# Substitutions in a nanobody against phosphoribosylpyrophosphate synthetase

Our target was phosphoribosylpyrophosphate synthetase from Bacteroidota, possibly a single domain of it: MVQYNDMVQALKDLRQRGYSMDFSLLPDCLYCASRSLKLKPEDFTVTETHRFESLDSSPDNNAVIYAISSNDSKNKGVLVDAYGTYAEEMTHEMAKKLSAT

The starting nanobody, numbered sequentially rather than by an antibody scheme, was: QVQLQESGGGLVQAGGSLRLSCTTSGFIADIPVLSWFRQAPGEEREFVGEIDTILDKTRYADSVKGRFTISRDNAKNTFYLQMNSLKTEDTAVYYCARNLGNRPGVTGLRFYDPWGQGTQVTVSS

Modelled complex:
């Protein structure tokens, strides 16, 4: 598993490895506005999870990057959870899918 | 990679107006949330405002609320910052930046990439 110390470098490397879509988190799906694409929990797999914790103790600087692949392998992208609060904004099914990895 | 470039800065007298532009190298739809920041000499970058292009909603720092307005032109792949009733304390380099979390309200600077190179706004008394 590739490990990263820098969130911006991680995003650049993931993009180079084919994770080129940028997903937004909705309560019941992932959404890519540029493609008008929604992925329900059953439609995608989290292939990588990268955590970045702030040294200054501010929760606003914690982040998780999820590498996402659609199950049909046609769509790959990233989801950035900037505050690590995905459980507060999503359904149980979405939360289980993101935490299973 | 999407690139951002600001323009429209310059020298203006207090009480005047300027409109800044932030042009993207890609489609505006690839930027669900675009934010403006500013930095005065010797200070940290300070949030100015942002636009959520999915909900078409804007949000502003208290120091500029009512004076600054963010808008966009999808056909030109450009975001705008209209600055009215300018004050000397508005003097700064202004930056546009893409919000990596794709939602409003993200304040940590590490969550923005890319940044534009900045455009200088100088407000004289």
């Amino acid at each position: 598993m590739v490990q990263y110390n820098d969130m911006v470098q991680a995003l650049k490397d993931l993009r180079q490895r084919g994770y080129s879509m940028d997903f937004s988190l909705l309560p019941d799906c992932l959404y890519c506005a540029s493609r008008s694409l929604k992925l329900k929990p059953e439609d995608f797999t989290v292939t990588e999870t990268h955590r970045f914790e702030s040294l200054d103790s501010s929760p606003d600087n914690n982040a998780v990057i999820y590498a996402i692949s659609s199950n049909d392998s046609k769509n790959k992208g990233v989801l950035v959870d900037a505050y690590g609060t995905y459980a507060e904004e999503m359904t149980h099914e979405m939360a289980k899918k993101l935490s299973a990895t | 990679q999407v690139q951002l470039q600001e323009s429209g800065g310059g020298l203006v007298q207090a009480g005047g107006s300027l409109r800044l532009s932030c042009t993207t190298s890609g489609f505006i739809a690839d930027i669900p949330v675009l934010s403006w920041f500013r930095q005065a000499p010797g200070e940290e970058r300070e949030f100015v405002g942002e636009i959520d292009t999915i909900l078409d909603k804007t949000r502003y720092a208290d120091s500029v609320k009512g004076r600054f307005t963010i808008s966009r032109d999808n056909a030109k792949n450009t975001f705008y910052l209209q600055m009215n009733s300018l004050k000397t304390e508005d003097t700064a380099v202004y930056y546009c930046a893409r919000n990596l979390g794709n939602r409003p309200g993200v304040t940590g600077l590490r969550f923005y990439d890319p940044w534009g190179q900045g455009t200088q706004v100088t407000v004289s008394s």

Every structure here, and every gain or loss in binding, came from computation and was not checked by experiment.

## 1. N102->G

We began in the nanobody's CDR3, removing the side chain of N102. Its partners were unknown, because the starting design could not be placed reliably on the target. Predicted affinity decreased. The placement stayed uncertain, so no contact explained the loss.

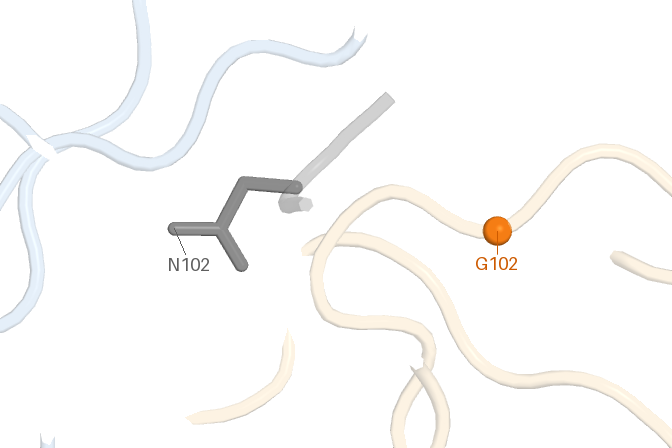
N102->G, with the old binder overlaid on the new pose and no target residue near enough to draw; close-ups show old side chains in gray, new ones in orange and target residues in blue. These views use one predicted model apiece and draw its polar contacts as dashes; the discussion ignores those that don't recur across predictions.

## 2. I54->L

Over in CDR2, I54, also without known partners, became its isomer leucine. Predicted binding was about the same. Moving the side chain's branch point did not settle the pose, and isoleucine stayed.

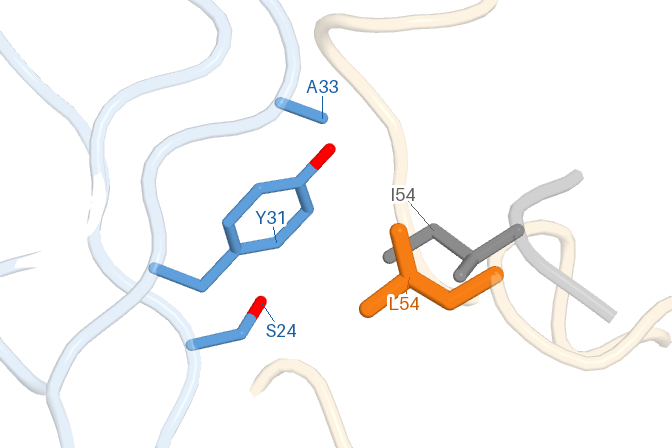
I54->L, with target residues S24, Y31 and A33.

## 3. N102->L

Back in CDR3, the polar N102 gave way to a hydrophobic leucine of similar size. This design scored below the parent sequence and still had no dependable position on the target.

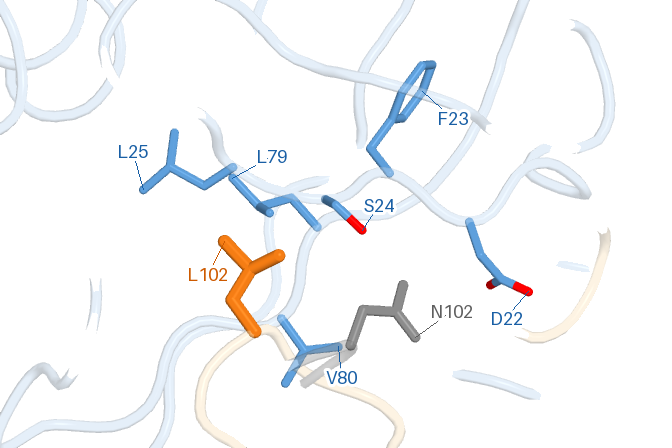
N102->L, with target residues including D22, F23 and S24.

## 4. R103->Y

Next door, R103 traded its positive charge for an aromatic ring. The substitution was computed to be unfavorable. The charge may have mattered, but the complex was too uncertain to tell us.

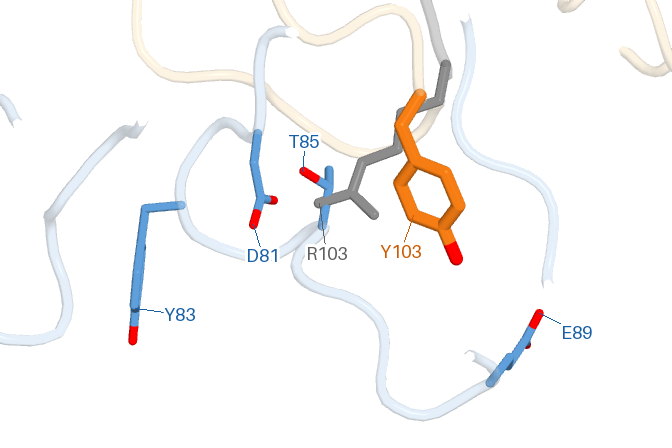
R103->Y, with target residues D81, Y83, T85 and E89.

## 5. N102->Y

What about tyrosine in place of the nanobody's N102? By the model, this design was less likely to bind. Its pose was unresolved too, though asparagine had now outscored small, aliphatic and aromatic alternatives.

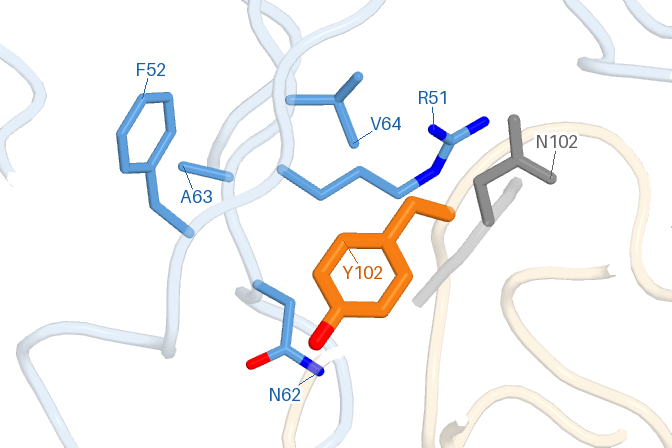
N102->Y, with the old binder overlaid on the new pose, near target residues including F52, N62 and A63.

## 6. G101->F

Here the flexible G101 of CDR3 acquired a phenyl ring. The design was predicted to bind worse, leaving the starting nanobody as the parent sequence. The loop may need glycine's freedom, but there were no trustworthy contacts to check this against.

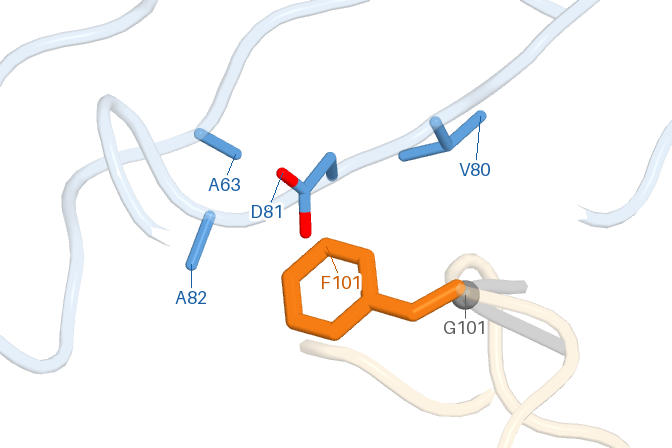
G101->F, with target residues A63, V80, D81 and A82.

## 7. P104->L

Further along CDR3, P104, likewise without assigned partners, became leucine. Predicted affinity increased, and this became the parent sequence.

Now we had a defined pose, yet L104 itself made no consistent contact with the target. Proline restricts the backbone, so replacing it may have let the loop present its other residues more effectively.

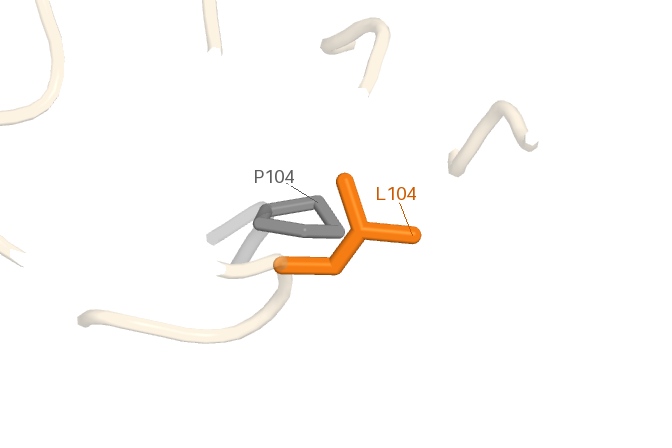
P104->L, with no target residue near enough to draw.

## 8. R98->Y

In the new parent sequence, R98 of CDR3 formed a salt bridge with target D22. With tyrosine there, the design was predicted to bind worse.

Y98 found no lasting partner, and the interface shifted. Nanobody D30 met target S34, nanobody R103 paired with target D81, and nanobody G105 made a backbone hydrogen bond with target T85. Meanwhile R103 let go of target T85 and Y86, and nanobody I54 left target A33. Apparently the gains could not cover these losses and the missing bridge to D22.

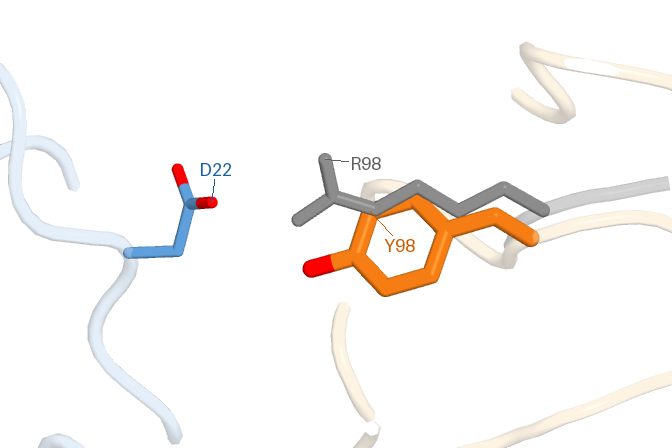
R98->Y, with target residue D22.

## 9. V106->N

V106 of CDR3 rested against A82 in a target loop. Replacing it with asparagine was computed to be unfavorable. The pose became uncertain, perhaps because a polar amide is a poor partner for alanine's methyl group.

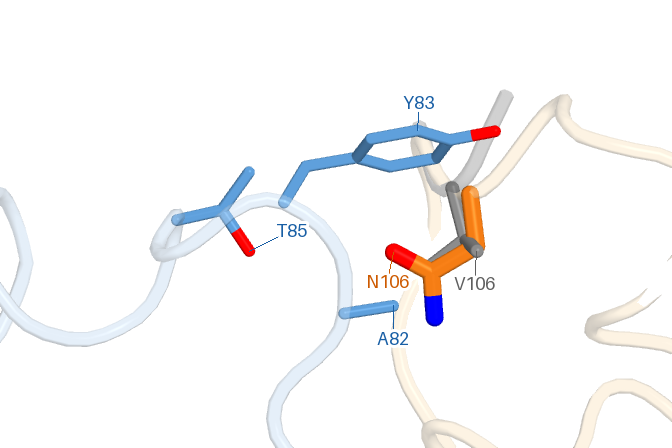
V106->N, with target residues A82, Y83 and T85.

## 10. R98->N

We returned to the nanobody's R98, the partner of target D22, this time with asparagine. The design scored below the parent sequence and lost its defined placement. Two neutral replacements had now fallen short, suggesting that the positive charge mattered.

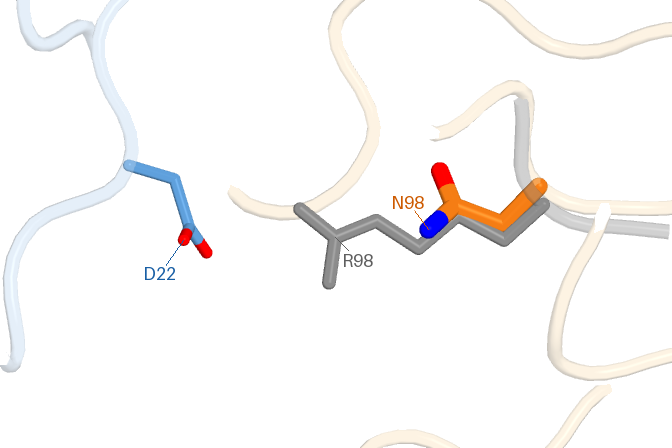
R98->N, with target residue D22.

## 11. N102->G

Glycine at 102 came up again, now alongside L104. In this parent sequence, N102 hydrogen-bonded to target D22 and the backbone of target F23, and lay against target S24.

Predicted affinity decreased sharply, and no reliable pose remained. An amide can both donate and accept hydrogen bonds, so removing it probably took away an anchor while also loosening the loop.

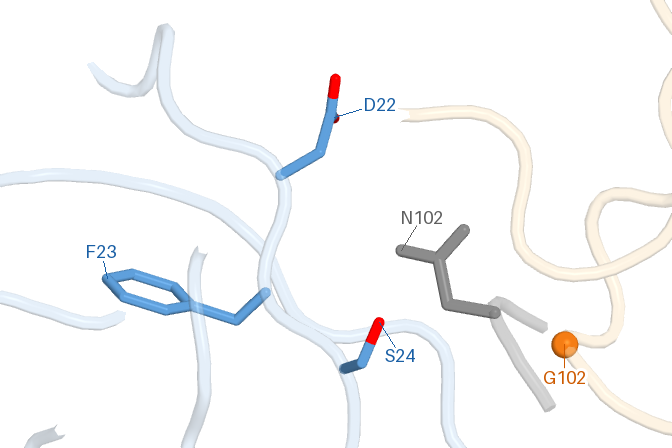
N102->G, with target residues D22, F23 and S24.

## 12. L55->R

In CDR2, L55 had no persistent contact with the target, and it became arginine. The design was predicted to bind far better and took over as the parent sequence.

R55 hydrogen-bonded to the backbone of L25, in a target strand. The likely advantage was a long side chain ending in hydrogen-bond donors, which leucine's side chain lacks.

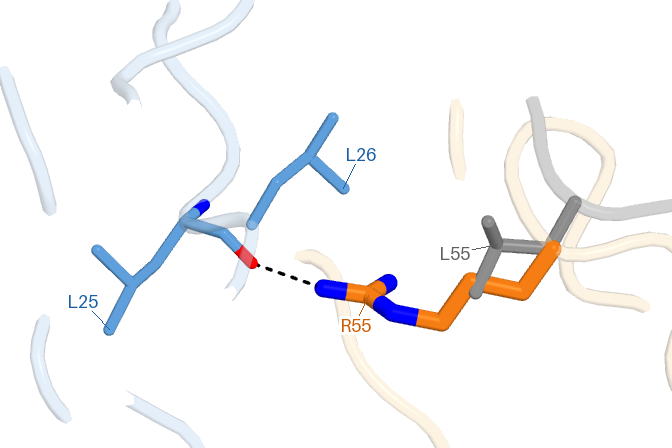
L55->R, with target residues L25 and L26.

## 13. I54->W

Its CDR2 neighbor I54 sat against target Y31 and A33, and was enlarged to tryptophan. By the model, this design was far less likely to bind. The nanobody no longer docked convincingly, suggesting too little room for the double ring.

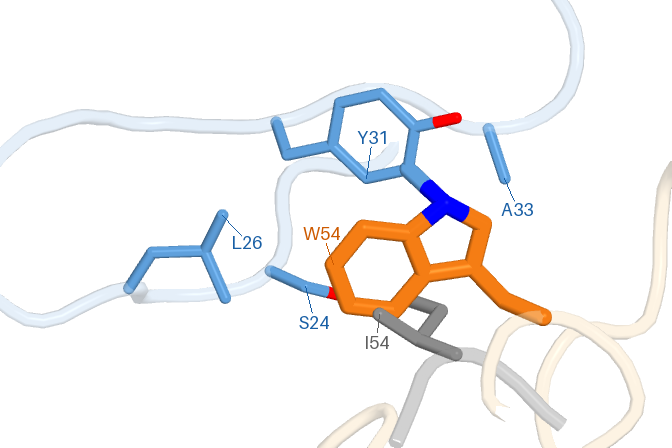
I54->W, with target residues S24, L26, Y31 and A33.

## 14. R98->K

The nanobody's R98, still paired with target D22, next became lysine. This was computed to be favorable, and K98 joined L104 and R55 in the parent sequence.

Unlike tyrosine and asparagine, lysine kept the salt bridge, supporting a need for positive charge. The contacts did not explain its advantage over arginine, though its smaller charged group may fit more easily.

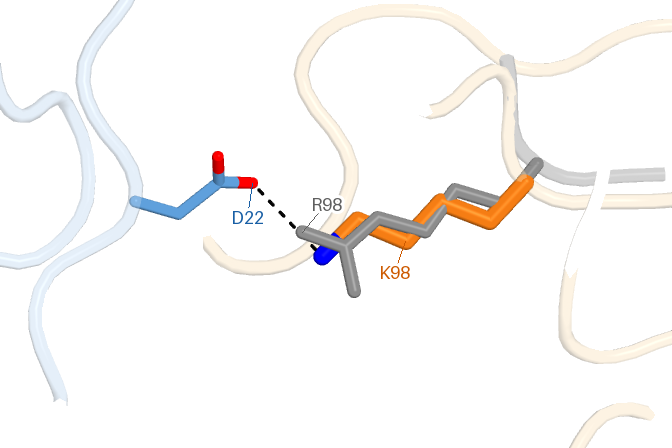
R98->K, with target residue D22.

## 15. F111->Y

F111 of CDR3 nestled among target M7, N61, A63 and A82. Adding a hydroxyl to make tyrosine left predicted affinity essentially unchanged, and phenylalanine was retained.

Y111 still touched target M7, A63 and A82, and hydrogen-bonded to the backbone of target N61 and N62. Those bonds may only have repaid the cost of taking the hydroxyl out of water.

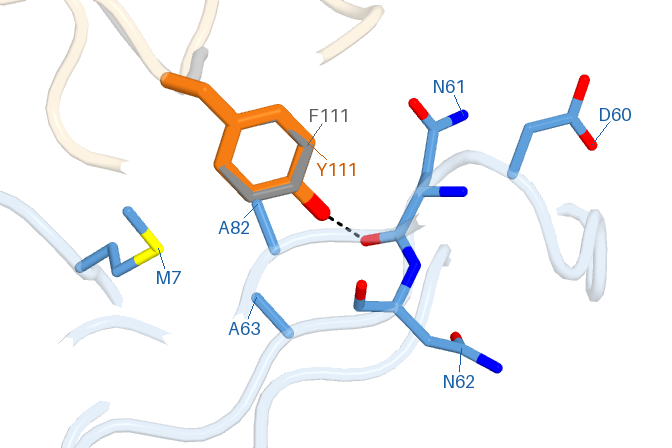
F111->Y, with target residues including M7, N61, N62, A63 and A82.

## 16. R55->L

With K98 in place, the nanobody's R55, which reached the backbone of target L25, went back to leucine. The design scored below the parent sequence. Leucine again had no regular partner, consistent with the hydrogen bond being useful in both backgrounds.

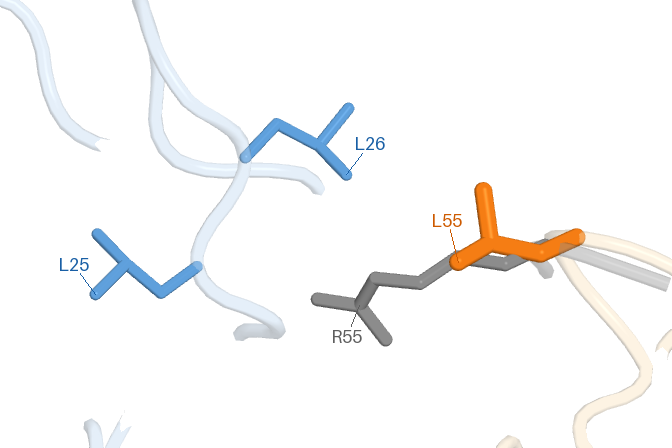
R55->L, with target residues L25 and L26.

## 17. I54->N

The nanobody's I54, lying on target Y31 and A33, became asparagine. This design was predicted to bind far worse.

N54 kept its contact with Y31 and even gained a hydrogen bond to target S24, but lost A33. The new bond probably could not replace the hydrophobic packing.

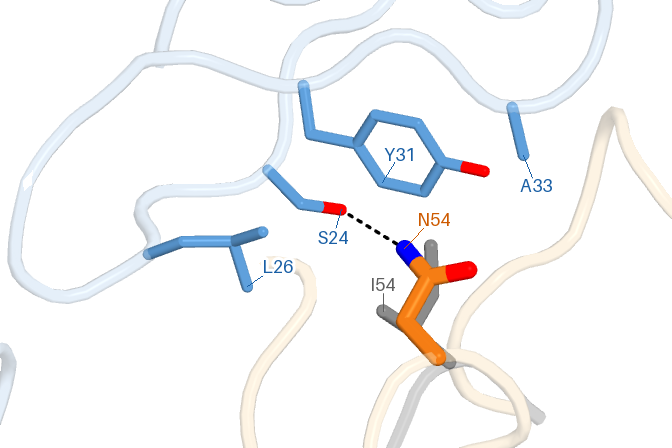
I54->N, with target residues S24, L26, Y31 and A33.

## What the predictions favored

The best design was number 14, carrying L55->R + R98->K + P104->L: QVQLQESGGGLVQAGGSLRLSCTTSGFIADIPVLSWFRQAPGEEREFVGEIDTIRDKTRYADSVKGRFTISRDNAKNTFYLQMNSLKTEDTAVYYCAKNLGNRLGVTGLRFYDPWGQGTQVTVSS

It was predicted to bind far better than the start, with a confidently modelled interface.

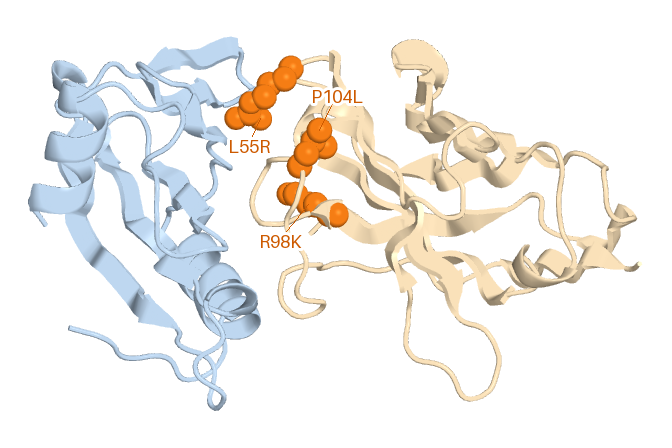
The whole final complex, with the target in pale blue, the nanobody in pale orange and side chains that differ from the start as orange spheres.

So what did this target want? Around target residues D22 to L25, the predictions favored polar partners: a positive charge at nanobody position 98, preferably lysine, asparagine at 102, and arginine at 55 to reach the backbone.

Elsewhere they favored nonpolar packing. Target Y31 and A33 suited a medium aliphatic residue at nanobody position 54, target A82 suited valine at 106, and the patch around target M7 and A63 accepted phenylalanine or tyrosine at 111. Leucine was preferred to proline at 104, probably for the shape of the loop. Nanobody A29, L100, T107, R110 and D113 also made contacts but were never varied.

The predictions argued most strongly against tryptophan or asparagine at nanobody position 54 and glycine at 102. They also disfavored a neutral residue at 98, leucine at 55 and a polar amide at 106.